# Substitutions in a nanobody modelled against a Bacillales recombinase

The starting design was a 126-residue nanobody (VHH) whose CDR3 lay along a strand of its target, a recombinase family protein from Bacillales. All structures and changes in binding were computed, and none was confirmed by measurement.

Target sequence: MNCVAYVRTANKKNKEANLLKQTEMIKAFIEEKNWQLDSVYTDTGSGINMNKNLHRMIEDAQQEKFDVIVAIDPSRILRNSDLSSVIGKLHEENKVHIITVDKRVDTLLKDDITL

Starting nanobody: EVQLLESGGGLVQPGGSLRLSCAASGFTVGNSLMSWVRQAPGKGPEWVSGIPPGSDTTYYADSVQGRFTISRDNSKNTLYLQMNSLRAEDTAVYYCARTAKVYGDDGKDLVLILSRGQGTLVTVSS

The two are predicted to dock like this:
């Protein structure tokens, strides 16, 4: 499985440390599954607007550049309702899967789990 | 198990050339963003060059552009770095690394080292 990580923090003061901590947790999660981490997309902000690299990640998913999006928890990805709807449609089209490290979202687990 | 083994380092005079090799196992080099990273004595790691999965496009740090050439041979699962016109500043331990691209919101794109070998020493001295 080719994976990408999405990481985000609203805290500009500790931005680098916060983003690094999320990235290392996601890296360990992916390595434990013996999967490939291809790219990390990072944003600063509340997750409601100004999601530059979330948009880039979604565009890359539409082009089928990777298989799985990994985030710490659903709030990193699903705070913007318009973008979460696009991600949900891509999943329905079998273009991408979504997993969170906290296990609240895992679209690779059979059809028993939906977004 | 992911393993990366660098070779080809040594002592060379300024202006000389070396070719580094990296034998990989436990993954396919053609499916990863592969990089060379170097670390000079007493300094932090410096990204040198990268080659994306499934592409012939190659990338270089400004400090080595035009002098170094990254390549891979997928049939041998091996990454190469041809180093020409070597300078004293190129003295470092060179690591072959499996890397991921990091898209930053400040326009600065970086790489994350996922795995690397033990390195091979390159010394450029008269």
């Amino acid at each position: 499985m080719n994976c990408v990580a999405y990481v985000r923090t609203a805290n500009k003061k500790n931005k680098e440390a916060n983003l690094l901590k999320q990235t290392e947790m996601i890296k360990a999660f992916i390595e434990e599954k013996n999967w490939q981490l291809d790219s990390v997309y990072t944003d600063t902000g509340s997750g409601i607007n100004m999601n530059k690299n979330l948009h880039r990640m979604i565009e890359d998913a539409q082009q089928e550049k990777f298989d799985v999006i990994v985030a710490i928890d659903p709030s990193r990805i699903l705070r913007n309702s318009d973008l979460s709807s696009v991600i949900g449609k891509l999943h329905e089209e079998n273009k991408v899967h979504i997993i969170t490290v906290d296990k609240r979202v895992d679209t690779l687990l059979k059809d028993d789990i939906t977004l | 198990e992911v393993q990366l083994l660098e070779s080809g380092g040594g002592l060379v005079q300024p202006g000389g050339s070396l070719r580094l090799s990296c034998a990989a196992s436990g993954f396919t080099v053609g499916n990863s963003l592969m990089s060379w990273v170097r670390q000079a004595p007493g300094k932090g790691p410096e990204w040198v060059s990268g080659i994306p999965p499934g592409s012939d496009t190659t990338y270089y740090a400004d400090s080595v552009q035009g002098r170094f050439t990254i390549s891979r041979d997928n049939s041998k699962n091996t990454l190469y770095l041809q180093m020409n016109s070597l300078r004293a500043e190129d003295t470092a331990v060179y690591y072959c690394a499996r890397t991921a691209k990091v898209y930053g919101d400040d326009g600065k794109d970086l790489v994350l080292i996922l795995s690397r070998g033990q390195g091979t020493l390159v010394t450029v001295s008269s």

Residues were numbered sequentially along each chain, without an antibody scheme. Binder Lys101 and Tyr103 paired backbone to backbone with target Asp38, Val40 and Thr42, much as neighbouring strands do in a sheet. Further along CDR3, Ile113 and Leu114 met Lys27 on a target helix, while binder Ser32 and Arg98 hydrogen-bonded to Gln36 in a target loop. This design was the first reference, the best design so far, from which each mutant was made and against which it was judged.

## 1. Asparagine in place of Ala100

Binder Ala100, in CDR3, rested against target Leu37 and Asp38. Asparagine seemed to leave predicted affinity lower and was not kept. The mutant could not be placed reliably on the target, but a larger, polar group may have fitted poorly beside the paired backbones.

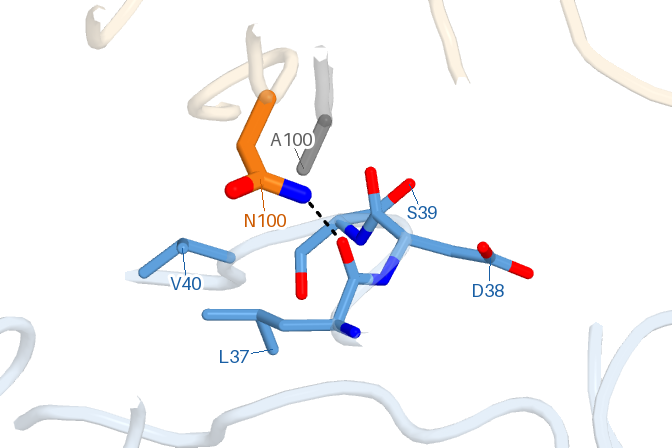
Asparagine (new side chain, orange) in place of Ala100 (old side chain, gray), with target Leu37, Asp38, Ser39 and Val40 in blue. In every panel, a dashed line is a polar contact in that particular model; the text counts only contacts that most of the models share.

## 2. Tryptophan in place of Val102, alanine in place of Leu114

Binder Val102 lay against target Val40, and binder Leu114 against target Lys27 and Leu37. With both substitutions, the nanobody ranked below the reference in predicted binding. No dependable pose emerged. Crowding by tryptophan and loss of hydrophobic contact with alanine were both plausible, and could not be separated.

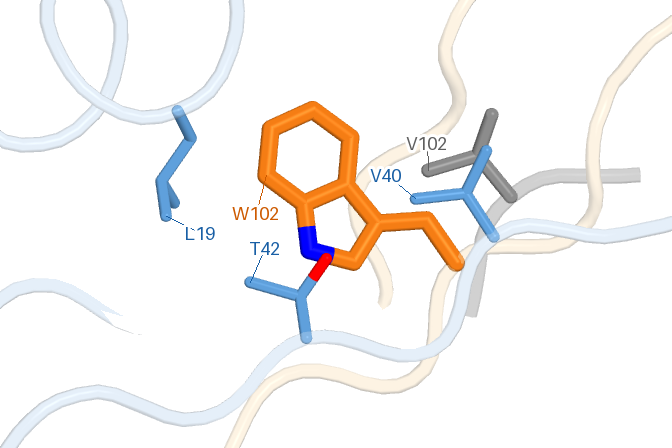
Tryptophan in place of Val102, with target Leu19, Val40 and Thr42.

## 3. Glutamate in place of Tyr103

Besides its backbone bonds, binder Tyr103 made packing contacts with target Ser39, Tyr41 and Arg56. Computed affinity following the substitution turned out lower, and the binding geometry was uncertain. Glutamate could in principle attract the arginine, but its charge probably did not compensate for losing a broad aromatic surface.

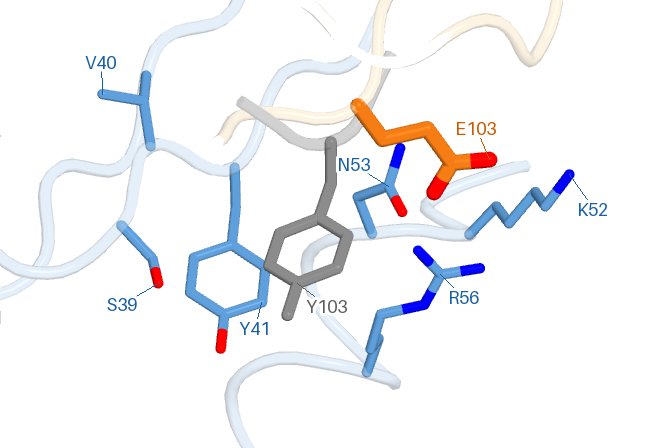
Glutamate in place of Tyr103, overlaid on the reference pose, with target residues including Ser39, Tyr41 and Arg56.

## 4. Tyrosine in place of Val102, methionine in place of Tyr103

These adjacent binder residues together covered target Ser39 to Tyr41 and reached target Arg56. With both replaced, affinity was expected to decrease. No trustworthy contacts could be assigned. Added bulk at position 102, loss of the ring at 103, or both may have disturbed the fit along the strand.

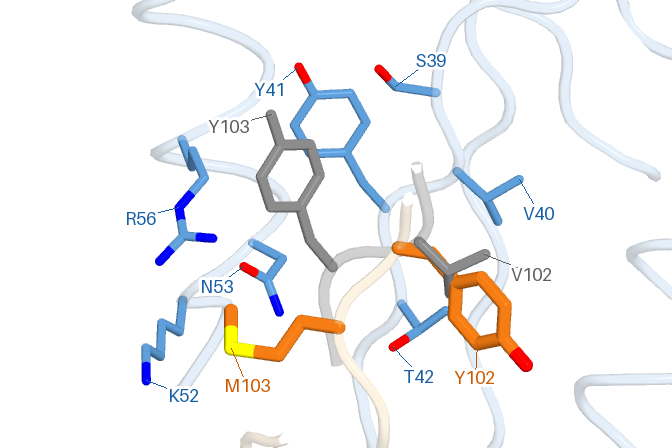
Tyrosine in place of Val102 and methionine in place of Tyr103, overlaid on the reference pose, with target residues including Ser39 to Thr42 and Arg56.

## 5. Valine in place of Ala100

This substitution put a branched, nonpolar side chain where binder Ala100 had met target Leu37 and Asp38. Recognition of the target was predicted to deteriorate, and the pose was unresolved. Since polar asparagine had also lost ground, size seemed a likelier constraint than polarity.

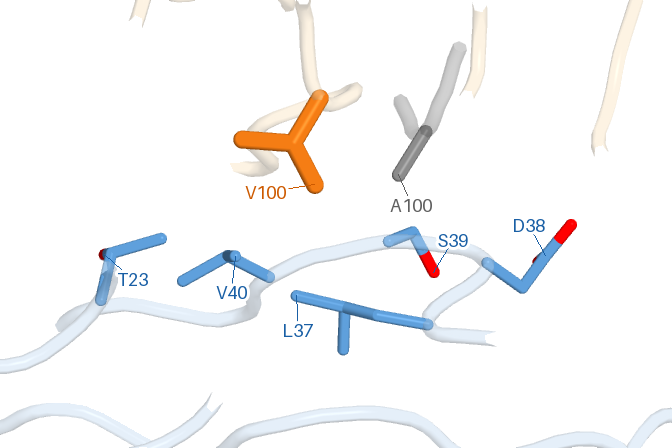
Valine in place of Ala100, with target Thr23 and Leu37 to Val40.

## 6. Tyrosine in place of Ser32

Binder Ser32, in CDR1, hydrogen-bonded to target Gln36. Tyrosine appeared to leave modelled affinity about where it was, so the starting design remained the reference. The ring leaned on Gln36 instead of bonding to it, and binder Leu112 settled against target Thr23. The added packing may have roughly repaid the lost bond.

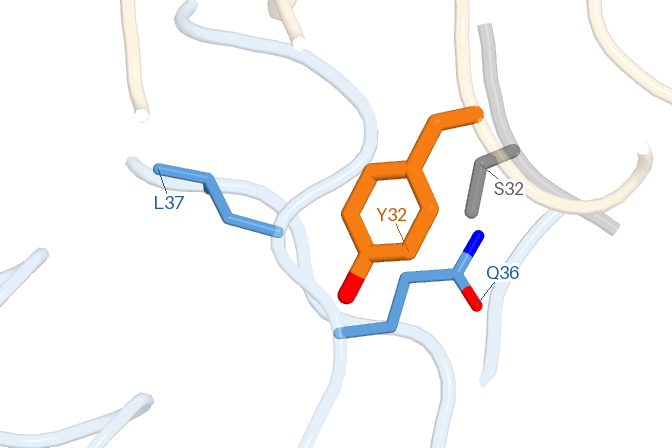
Tyrosine in place of Ser32, with target Gln36 and Leu37.

## 7. Histidine in place of Leu112

Binder Leu112, in CDR3, only grazed target Thr23, Glu24 and Lys27 on the helix, along with target Leu37 and Val40. With histidine, the nanobody ranked above the reference in predicted binding and became the new reference.

His112 rested on Thr23 and hydrogen-bonded to Glu24, although the bond between binder Ser32 and target Gln36 disappeared. Histidine probably suited this polar helix face because its ring can both pack and donate a hydrogen bond, whereas a leucine side chain can only pack.

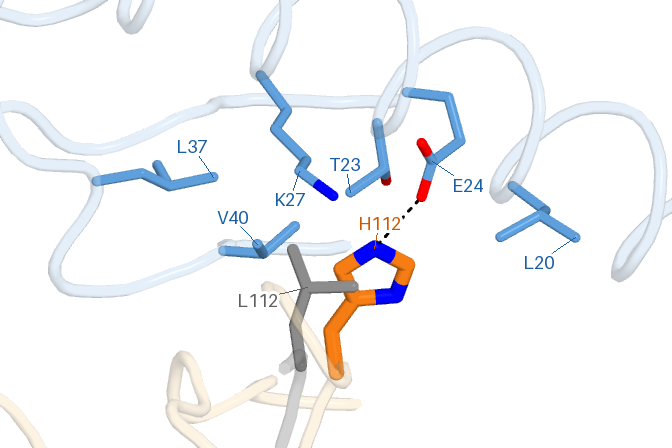
Histidine in place of Leu112, with target residues including Thr23, Glu24 and Lys27.

## 8. Proline in place of Lys101

Binder Lys101 bonded through its backbone to target Asp38 and Val40. Predicted affinity following the substitution proved essentially unchanged, and proline was not retained. It kept the Val40 bond but lost the one to Asp38, consistent with its lack of an amide hydrogen. A backbone hydrogen bond that binder Tyr103 made to target Asn53 in the reference also vanished. New packing between proline and target Ser39 may have offset these losses.

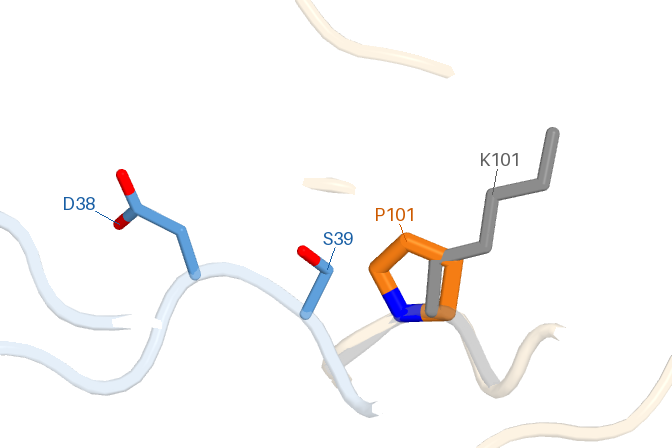
Proline in place of Lys101, with target Asp38 and Ser39.

## 9. Glutamate in place of Pro52, arginine in place of Lys101

Binder Pro52, in CDR2, had no lasting contact with the target, whereas Lys101 belonged to the backbone pairing. Under the two substitutions, affinity was expected to stay about level, and the reference stood. Glu52 found no stable partner, and Arg101 preserved the bonds to target Asp38 and Val40. This suggested that position 101 contributed mainly through its backbone.

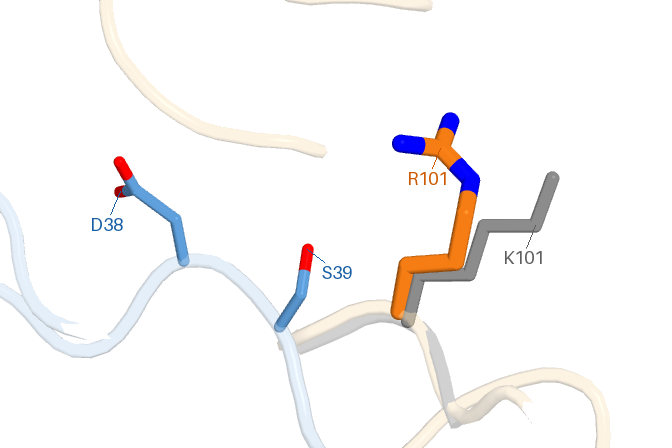
Arginine in place of Lys101, with target Asp38 and Ser39.

## 10. Phenylalanine in place of Val102, threonine in place of Gly104

Binder Val102 touched target Val40, and the backbone of binder Gly104 bonded to target Asn53. With both substitutions made, recognition was predicted to deteriorate sharply. The mutant had no credible pose, and neither substitution could be blamed alone. All three mutants with an aromatic residue at 102 had fared worse, which suggested limited room there, though each carried a second substitution.

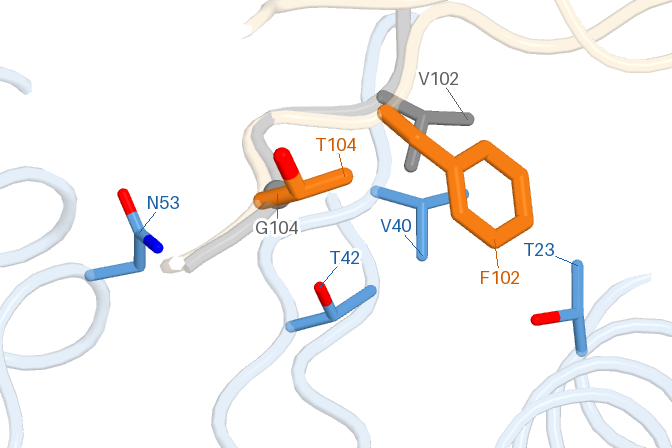
Phenylalanine in place of Val102 and threonine in place of Gly104, with target Thr23, Val40, Thr42 and Asn53.

## 11. Leucine in place of Gly104, proline in place of Asp105

Binder Gly104 bonded to target Asn53. Its neighbour Asp105 formed a salt bridge with target Lys15, hydrogen-bonded to target Thr44 and pressed against the similarly charged target Asp43. Together, the substitutions seemed to leave computed affinity far lower. Without a reliable pose, contacts could not explain the result. Replacing flexible glycine while adding rigid proline beside it may have restricted the loop too much.

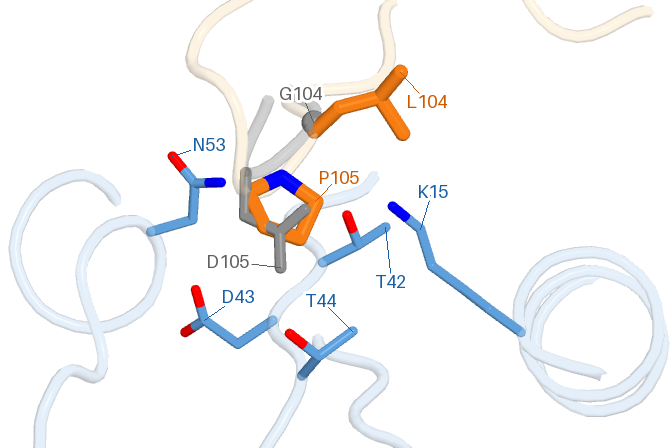
Leucine in place of Gly104 and proline in place of Asp105, with target Lys15, Thr42 to Thr44 and Asn53.

## 12. Lysine in place of Pro53, proline in place of Asp105

Binder Pro53, in CDR2, made no persistent target contact, while Asp105 engaged target Lys15, Asp43 and Thr44. With this pair, the nanobody ranked above the reference in predicted binding, and both substitutions were carried forward alongside His112.

Binder Lys53 formed a salt bridge with target Asp38. Pro105 gave up the polar bonds of aspartate but lay against target Thr42 and Thr44, and presumably relieved repulsion from Asp43. Either substitution could have supplied the gain. Proline was evidently acceptable here, which suggested that the preceding loss arose from Leu104 or its combination with proline.

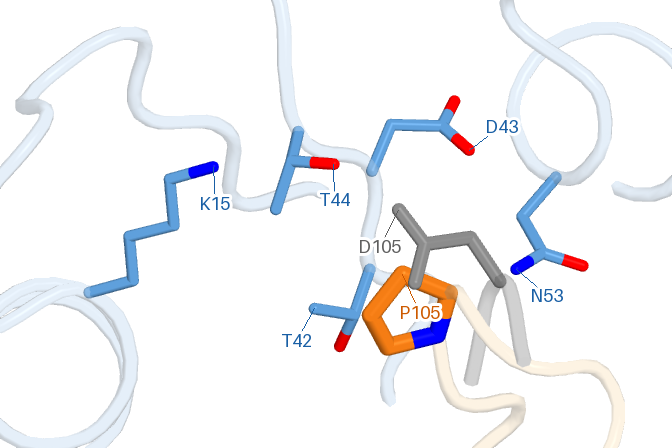
Proline in place of Asp105, with target Lys15, Thr42 to Thr44 and Asn53.

## 13. Aspartate in place of Gly107

Binder Gly107, in CDR3, made only glancing contact with target Lys52. With aspartate there, affinity was expected to hold roughly steady, and the substitution was set aside. Asp107 formed a salt bridge with that lysine, but binder Leu114 lost its packing against target Leu37. The two effects may have cancelled, or the bridge may have added little in competition with water.

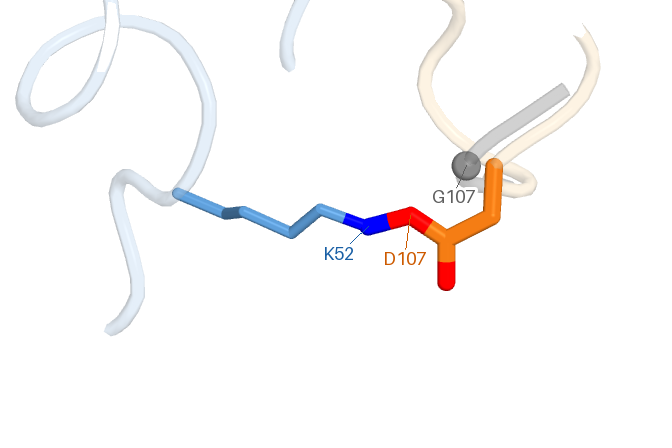
Aspartate in place of Gly107, with target Lys52.

## 14. Serine in place of Leu110

Binder Leu110 sat in CDR3 without consistently touching the target. On substitution with serine, recognition was predicted to improve, and this mutant became the reference. Ser110 had no regular target partner either, so contacts did not account for the gain. An indirect effect on loop shape was one possibility.

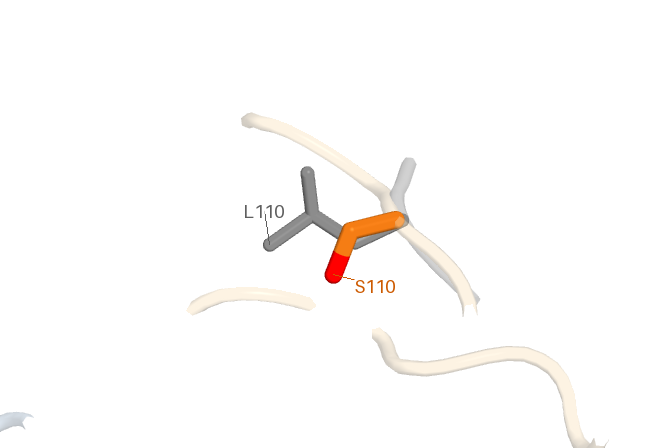
Serine in place of Leu110, with no target residue near enough to be drawn.

## 15. Glutamine in place of Gly104

Binder Gly104 still hydrogen-bonded through its backbone to target Asn53. Glutamine appeared to leave predicted affinity much as it was, and was not adopted. Gln104 preserved the bond, probably because it required no particular side chain. Glycine was thus not indispensable, even beside Pro105, and the earlier losses more likely reflected the specific residues or combinations tried.

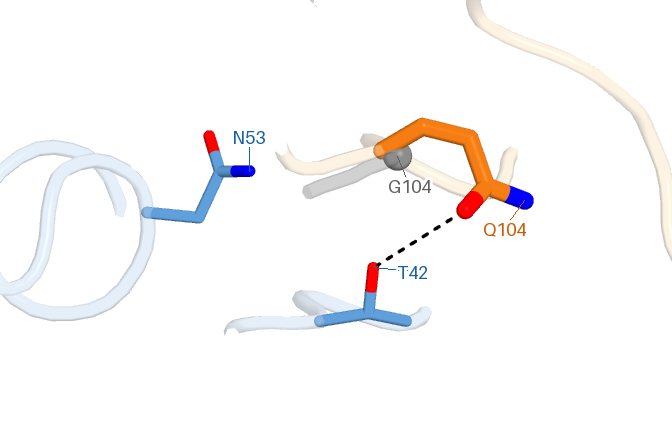
Glutamine in place of Gly104, with target Thr42 and Asn53.

## The final design and what the target favoured

The best design overall was mutant 14, with lysine in place of Pro53, proline in place of Asp105, serine in place of Leu110 and histidine in place of Leu112. It ranked far above the start in predicted binding, and its interface was modelled with moderate confidence.

Final nanobody: EVQLLESGGGLVQPGGSLRLSCAASGFTVGNSLMSWVRQAPGKGPEWVSGIPKGSDTTYYADSVQGRFTISRDNSKNTLYLQMNSLRAEDTAVYYCARTAKVYGPDGKDSVHILSRGQGTLVTVSS

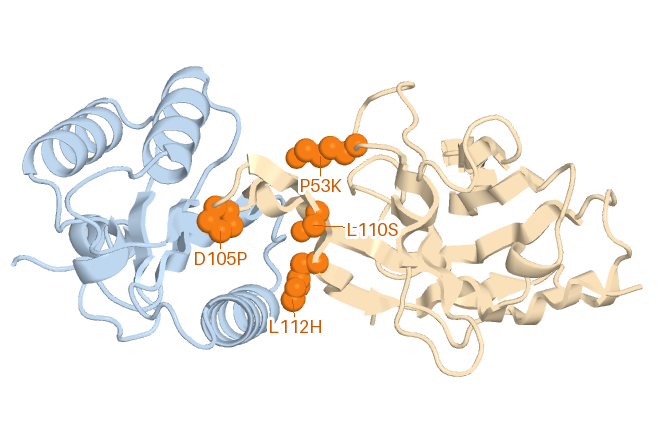
The final complex, with the target in pale blue, the binder in pale orange and the side chains that differ from the start as orange spheres.

The predictions favoured a binder whose residues 101 and 103 paired with the target backbone from Asp38 to Thr42. Around that pairing they preferred a small alanine at 100, an aromatic tyrosine at 103 against target Tyr41 and Arg56 and, judging from double mutants only, a compact valine at 102 and leucine at 114. At the margins they favoured a hydrogen-bonding histidine at 112 facing target Glu24, a small polar serine at 110 and, as a pair, a positive lysine at 53 near target Asp38 with an uncharged proline at 105 near target Asp43.

Binder positions 32, 52, 101 and 107 accepted the substitutions tried without clear benefit, as did 104 with glutamine. The predictions argued against enlarging residue 100 or removing the ring at 103 and, less conclusively, against aromatic residues at 102 and threonine or leucine at 104.